# Editing a minibinder against limonene-1,2-epoxide hydrolase

The target was limonene-1,2-epoxide hydrolase from an unclassified Mycobacterium.

Target sequence: MTDHPHAASALKFFDAWNTDFPTMCASFHEYFAEDAIWWNTPVFPQVHGVDEAYEQILRPSNESSLAMDRIHVETLNIAQVGNLVYNERIDHIIRADGSVALSIPICGVIEFNEDGLIKHFRDYCDTTALVAAMAGDQ

Starting binder: GESLEEVLKRLAEAYKEFLGSEVSSKNFRKLSKVMTAFIRVYKESGIESEDLEELAGDVRDIQMKMYKDREKIKDAVKSSLKKVEKIL

Predicted complex (target, then binder):
Amino acid sequence: MTDHPHAASALKFFDAWNTDFPTMCASFHEYFAEDAIWWNTPVFPQVHGVDEAYEQILRPSNESSLAMDRIHVETLNIAQVGNLVYNERIDHIIRADGSVALSIPICGVIEFNEDGLIKHFRDYCDTTALVAAMAGDQ
Amino acid sequence: GESLEEVLKRLAEAYKEFLGSEVSSKNFRKLSKVMTAFIRVYKESGIESEDLEELAGDVRDIQMKMYKDREKIKDAVKSSLKKVEKIL
Repeated sequence: MTDHPHAASALKFFDAWNTDFPTMCASFHEYFAEDAIWWNTPVFPQVHGVDEAYEQILRPSNESSLAMDRIHVETLNIAQVGNLVYNERIDHIIRADGSVALSIPICGVIEFNEDGLIKHFRDYCDTTALVAAMAGDQ
Repeated sequence: GESLEEVLKRLAEAYKEFLGSEVSSKNFRKLSKVMTAFIRVYKESGIESEDLEELAGDVRDIQMKMYKDREKIKDAVKSSLKKVEKIL
């Protein structure tokens, strides 16, 4: 019996990122509401729904110099308040060969809807290294 | 945890259910949970098998078809179901 079902769901969502890129992509279909909004940093536009999340965030992260294959999420702190899950984590972005492309400390908030799906996914982090890594040798 | 044989049976059933339903995010969500479970159980098993590796490839292809080539997803699922049934 889970006293904090949304926190548990968030951890399972993060855990799904650590298998391979197709499984990470599939996790967004599993956990996002149809009207979900993902704001992956203040410097990027908000994306709406799973198709935008794939085209604007997941696919470019995989196909750029970053070469993201999976993410090992190191969760430092997590707390549920109502339908909100506050989390402090480090996203270790891992390439297919097992090397770590980048490690990003993140503080974020996940808002769940009444069906237990993610309605709003907000990540706050320093994007300098991420932007440089995705751009490669411009 | 769930054994490899148990998750393969669930995968076959999830494939059959999906083939009988409309292609949508909601119906795919049910299938996706089982496909993800199979990948996890297979990875944790440490078993090296060409048949299971081909099946894992099918799963990864199906996972991506919801983003691209949705019109081909049922053919991919049907083909993969035959492989699961042969393994079982």

All structures and binding effects described here were predicted by computation, not measured.

## 1. Arg40Gln

Arg40, on the binder's second helix, formed a salt bridge with the target's Asp15. Replacing it with glutamine was predicted to improve binding greatly, and this variant became the running best. Gln40 hydrogen-bonded to the target's Asp15 and Thr19, while binder Lys43 reached the backbone of target Asn18. The shorter, neutral side chain may have let the helix settle more favorably.

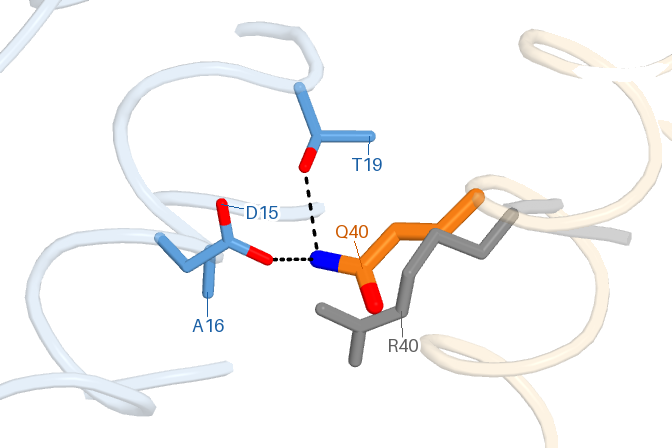
Arg40Gln beside target Asp15, Ala16 and Thr19, with the old side chain gray, the new one orange and target residues blue. Only one of the repeated predictions is pictured each time, with dashes for its possible hydrogen bonds; the text follows the consensus of the predictions, so the two can differ.

## 2. Arg60Lys

In the binder's third helix, Arg60 rested on target Pro22. Lysine was predicted to be strongly deleterious. It kept that contact and formed a salt bridge with target Asp20, but binder Ser32 and Thr36 lost their hydrogen bonds to target Glu30. A shift across the interface may have outweighed the local gain.

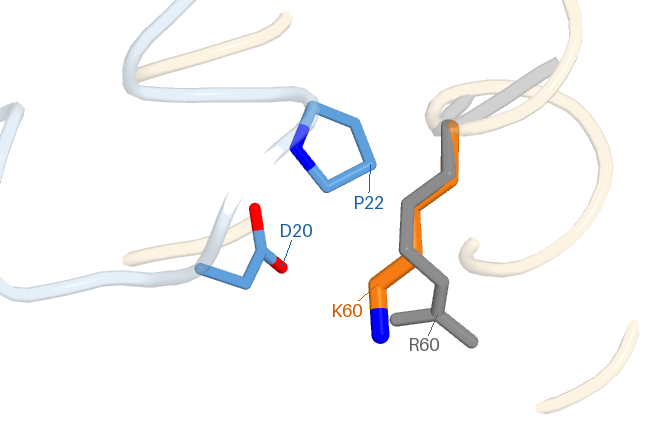
Arg60Lys with target Asp20 and Pro22.

## 3. Thr36Val

Thr36, in the second helix, lay against target Thr23 and hydrogen-bonded to Glu30. The edit was predicted to be neutral and was not kept. Valine, with a methyl in place of the hydroxyl, touched the target's Thr23 and Ala26. Added nonpolar contact perhaps balanced the lost hydrogen bonds.

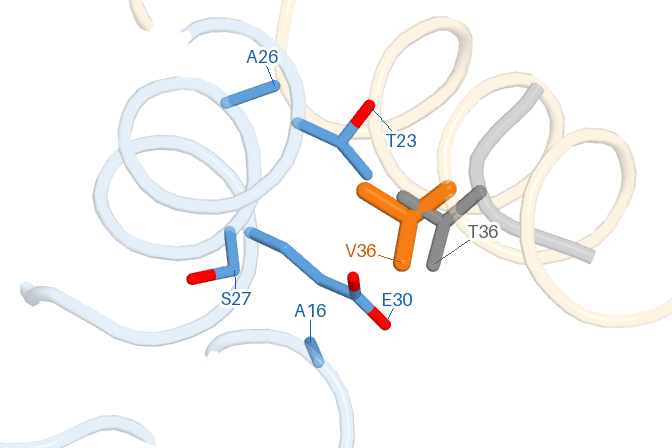
Thr36Val with target Ala16, Thr23, Ala26, Ser27 and Glu30.

## 4. Ile39Met

One turn along, Ile39 contacted target Thr19. Methionine was predicted to leave binding about the same, so the running best stood. It only grazed the target's Thr19, Asp20 and Thr23, suggesting that little depended on close packing here.

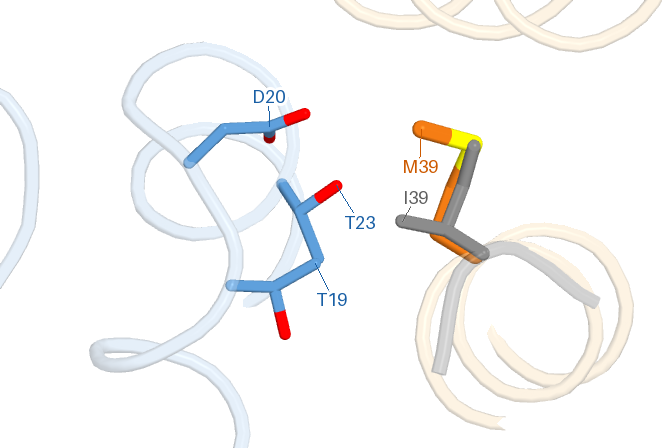
Ile39Met with target Thr19, Asp20 and Thr23.

## 5. Arg29Lys and Arg70Gln

Binder Arg29 hydrogen-bonded to the backbone of target His29 and lay against Glu30 and Leu117. Binder Arg70, in the fourth helix, paired with target Asp51. Together, the edits were predicted to impair binding severely. Lys29 bonded to the target backbone at His29 and Phe32, but Gln70 found no stable partner. The lost salt bridge was a plausible cost, though neither edit was tested alone.

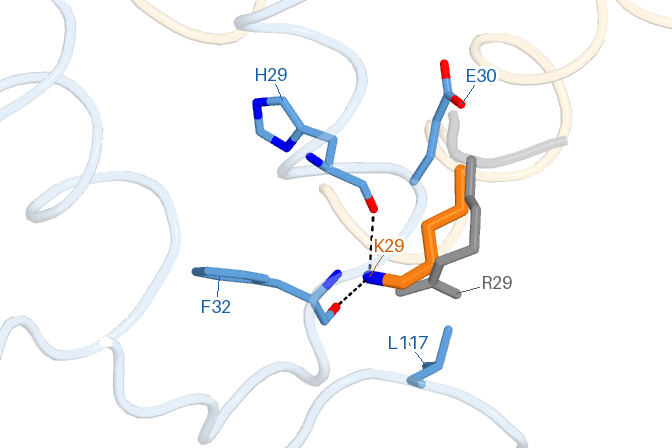
Arg29Lys with target His29, Glu30, Phe32 and Leu117.

## 6. Gln40Arg and Gln63Ile

Gln40 hydrogen-bonded to the target's Asp15 and Thr19. Gln63, in the third helix, covered the target's Pro22, Thr23 and Ala26 and hydrogen-bonded to Thr23. This pair was predicted to be highly deleterious. Arg40 made no lasting contact, and Ile63 lost Thr23. Undoing the first variant's edit probably explained at least part of the decline.

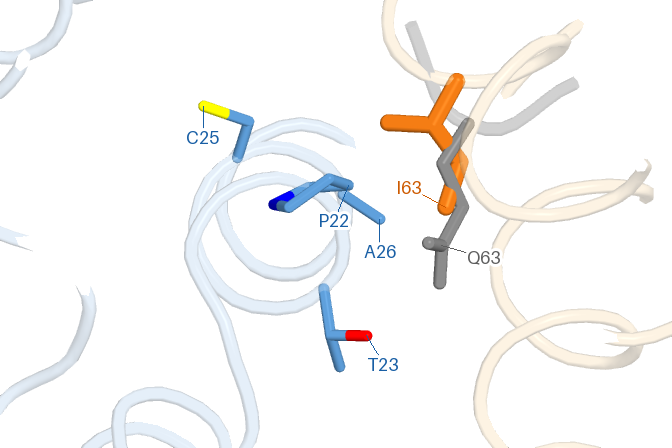
Gln63Ile with target Pro22, Thr23, Cys25 and Ala26.

## 7. Ile39Gln and Gln63Met

Ile39 touched target Thr19, and Gln63 both contacted and hydrogen-bonded to target Thr23. The variant was predicted to impair binding. Gln39 scarcely reached the target, while Met63 preserved glutamine's packing without its hydrogen bond. This hinted that a polar tip mattered at position 63, although either edit could have been responsible.

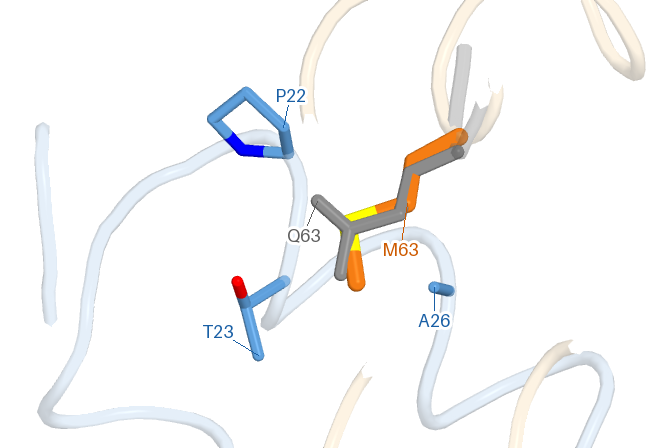
Gln63Met with target Pro22, Thr23 and Ala26.

## 8. Phe28Trp and Lys68Gln

The binder's Phe28, in the second helix, leaned on target His29, and Lys68, in the third, on target Tyr54. Changing both was predicted to impair binding substantially. Trp28 still met His29 and Gln68 hydrogen-bonded to Tyr54, but binder Ser32 lost target Glu30. The larger ring may have displaced its helix, though the contacts gave no firm explanation.

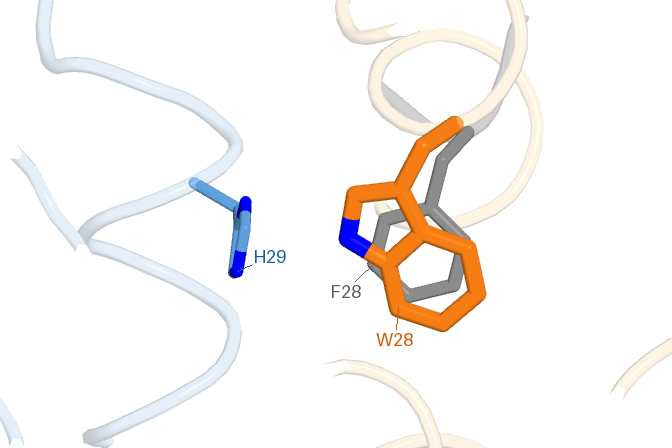
Phe28Trp with target His29.

## 9. Arg29Lys and Lys68Arg

Arg29 spanned the target's His29, Glu30 and Leu117, while Lys68 rested on Tyr54. These charge-preserving edits were predicted to be strongly deleterious. Arg68 gained a hydrogen bond to target Tyr54 and a salt bridge with target Glu63, but Lys29 lost Leu117, and binder Ser32 and Thr36 let go of target Glu30. Both variants carrying Lys29 fared poorly, suggesting that position 29 needed more than positive charge.

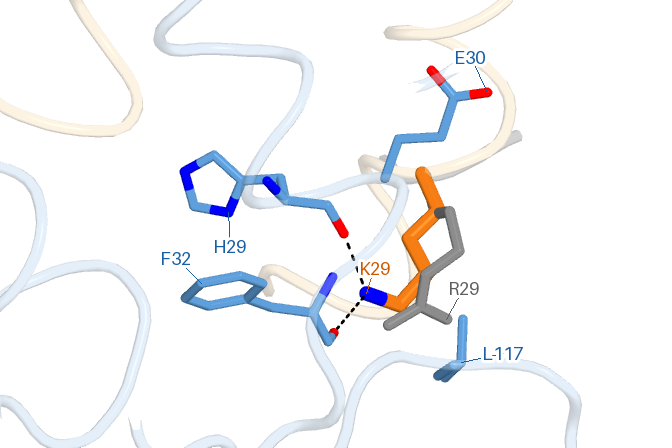
Arg29Lys beside target His29, Glu30, Phe32 and Leu117.

## 10. Ser32Lys

Ser32, in the second helix, sat against target Glu30 and hydrogen-bonded to it. Lysine was predicted to impair binding greatly, and the complex could not be modelled with confidence. Despite the nearby negative charge, there was probably too little room for a long side chain.

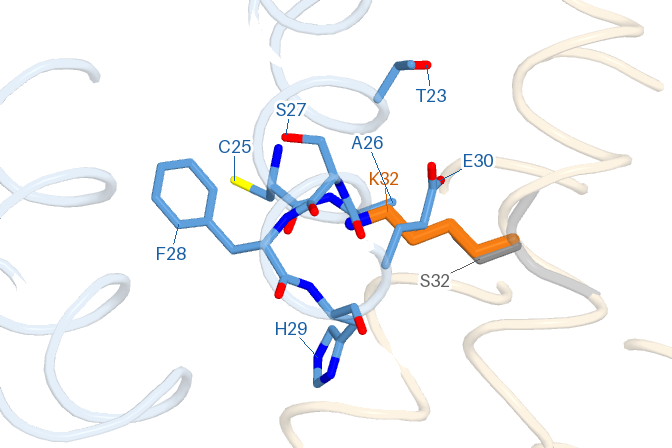
Ser32Lys, laid onto the earlier design's pose, with target Thr23 and Cys25 through Glu30.

## 11. Gln63Asn and Met64Ile

Gln63 hydrogen-bonded to target Thr23, and its neighbor Met64 nestled against the target's Pro22, Cys25 and Tyr54. The combination was predicted to be severely deleterious, with no reliable binding geometry. Both replacements were shorter and may have failed to reach their partners.

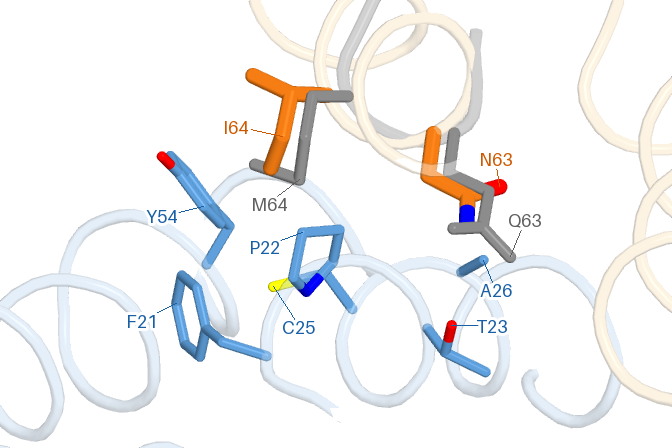
Gln63Asn and Met64Ile with target Phe21, Pro22, Thr23, Cys25, Ala26 and Tyr54.

## 12. Arg29Glu and Met66Ile

Binder Arg29 and Met66, the latter in the third helix, both contacted target His29, and Arg29 also lay along Glu30. These edits were predicted to impair binding sharply, leaving the binder's placement uncertain. Repulsion between binder Glu29 and target Glu30 was one possible cause, but Ile66 could also have contributed.

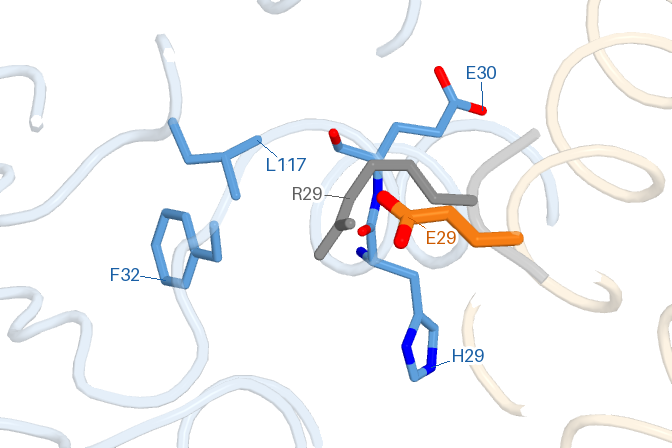
Arg29Glu, laid onto the earlier design's pose, with target His29, Glu30, Phe32 and Leu117.

## 13. Ile39Leu and Gln63Phe

Ile39 met target Thr19, and Gln63 lay across the target's Pro22, Thr23 and Ala26. The variant was predicted to be highly deleterious, and no trustworthy arrangement emerged. A rigid ring unable to replace glutamine's hydrogen bond seemed the likelier culprit than the modest change to leucine.

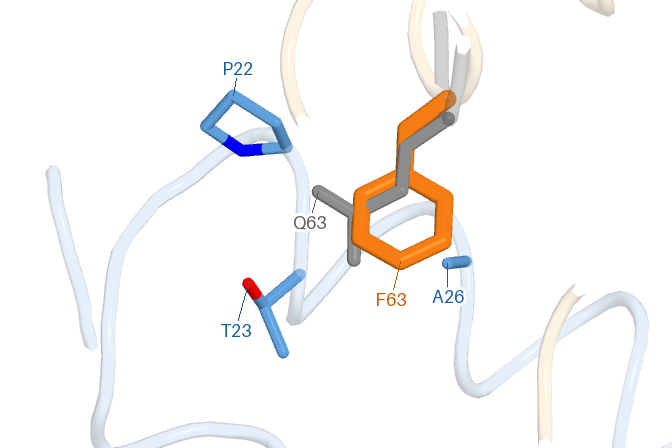
Gln63Phe with target Pro22, Thr23 and Ala26.

## 14. Phe28Met and Ile39Met

Binder Phe28 rested on target His29, and Ile39 on target Thr19. Methionine at both positions was predicted to improve binding, giving a new running best. Met28 kept the His29 contact, while Met39 only brushed the target. Binder Arg29 now lay against target His29 and Ser32 against Ala26, although hydrogen bonds to Glu30 and the His29 backbone disappeared. Since Ile39Met alone had been neutral, the flexible Met28, by itself or with Met39, may have eased the fit.

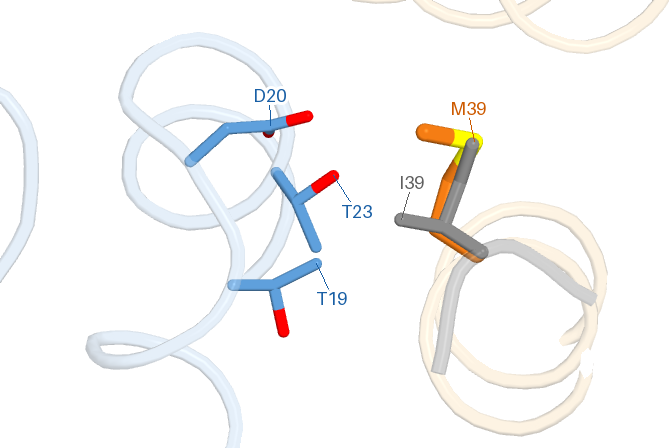
Ile39Met beside target Thr19, Asp20 and Thr23.

## 15. Gln40Glu

By now, Gln40 only skimmed the target's Asp15, Ala16 and Thr19. Glutamate was predicted to impair binding greatly. Its contacts were just as sparse, but it brought a negative charge near Asp15, and repulsion can act without close contact. Glutamine had thus outperformed both charged residues tried here.

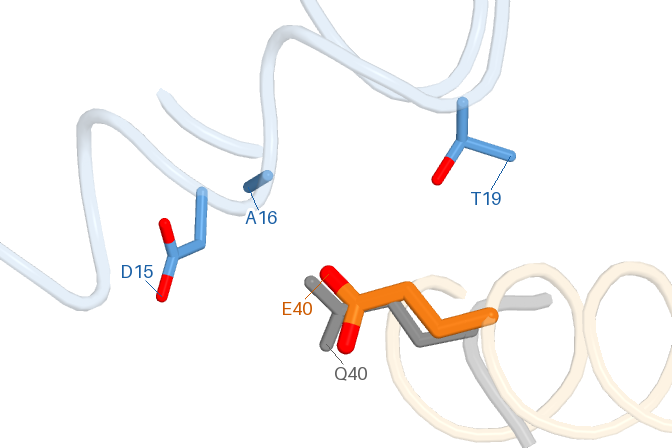
Gln40Glu with target Asp15, Ala16 and Thr19.

## 16. Met66Ile and Tyr67His

Met66 touched target His29. Binder Tyr67 lay among the target's Cys25, His29, Val50 and Tyr54 and hydrogen-bonded to the Cys25 backbone. The pair was predicted to be deleterious. Ile66 retained its contact, but His67 lost the hydrogen bond along with His29 and Val50. The smaller ring probably filled this site less well, though its effect was not isolated.

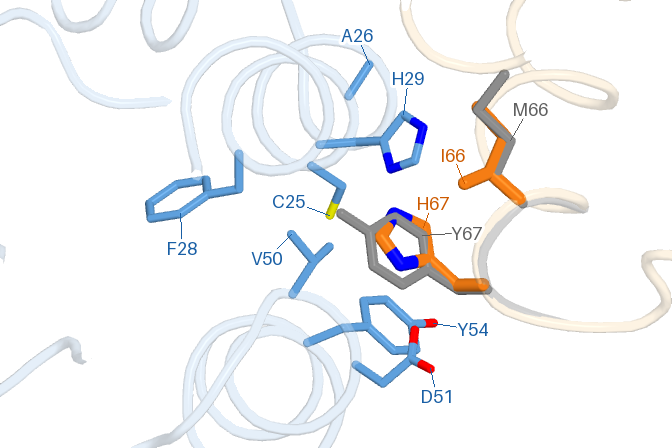
Tyr67His and Met66Ile with target Cys25, Ala26, Phe28, His29, Val50, Asp51 and Tyr54.

## 17. Gln63Tyr and Arg70Leu

Gln63 hydrogen-bonded to target Thr23, and binder Arg70 formed the salt bridge with target Asp51. Replacing both was predicted to impair binding severely, and the resulting complex was too uncertain to assign contacts. Crowding by tyrosine, loss of the charge pair, or both could have been the cause.

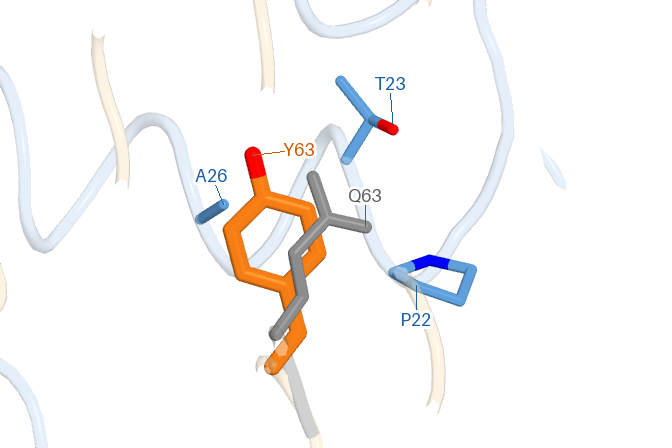
Gln63Tyr, laid onto the earlier design's pose, with target Pro22, Thr23 and Ala26.

## 18. Thr36Val and Lys68Glu

Thr36 now touched only target Thr23, and Lys68 made just a glancing contact with target Tyr54. This variant was predicted to be beneficial and became the running best. Val36 added target Ala26, Glu68 both contacted and hydrogen-bonded to Tyr54, and binder Met39 settled onto target Thr23. Unlike in variant 3, threonine had no hydrogen bond to Glu30 to give up, so valine may have cost less. The gain could not be assigned to either edit alone.

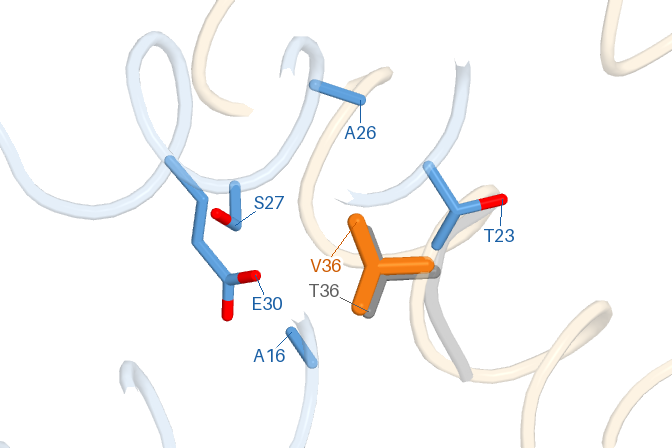
Thr36Val beside target Ala16, Thr23, Ala26, Ser27 and Glu30.

## The best design and what the target wanted

The best design overall carried Phe28Met, Thr36Val, Ile39Met, Arg40Gln and Lys68Glu. It had a confidently modelled interface and was predicted to bind far better than the starting binder.

Final binder: GESLEEVLKRLAEAYKEFLGSEVSSKNMRKLSKVMVAFMQVYKESGIESEDLEELAGDVRDIQMKMYEDREKIKDAVKSSLKKVEKIL

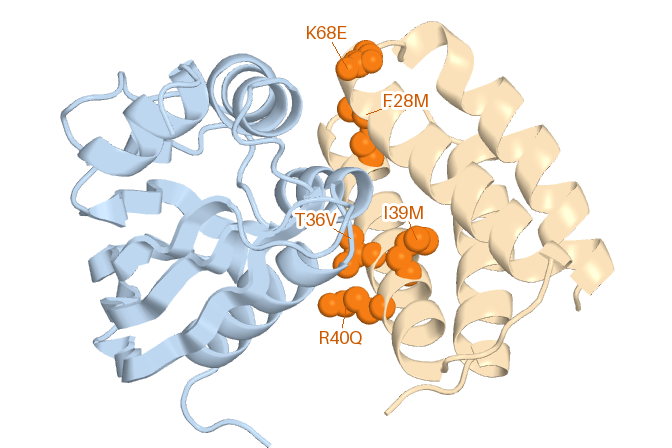
The final complex, with the target pale blue, the binder pale orange and side chains that differ from the start as orange spheres.

On the binder's second helix, the predictions favored neutral glutamine at position 40 near target Asp15, a small residue at 32, and arginine at 29 along the target's His29, Glu30 and Leu117. In combination with other edits, they favored methionine at 28 against target His29 and nonpolar valine and methionine at 36 and 39 over target Thr23.

On the third and fourth helices, they favored Arg60 by the target's Asp20 and Pro22, Gln63 hydrogen-bonded to Thr23, Met64 and Tyr67 filling the surface around Pro22, Cys25 and Tyr54, Glu68 against Tyr54, and Arg70 paired with Asp51. Apart from Arg60, these preferences rested on paired edits.

The clearest things to avoid were arginine or glutamate at binder position 40 and lysine at 32 or 60. Every variant that replaced binder Arg29, Gln63 or Arg70 was also predicted to impair binding. Throughout, the predictions favored side chains that fitted well over those that simply added a salt bridge.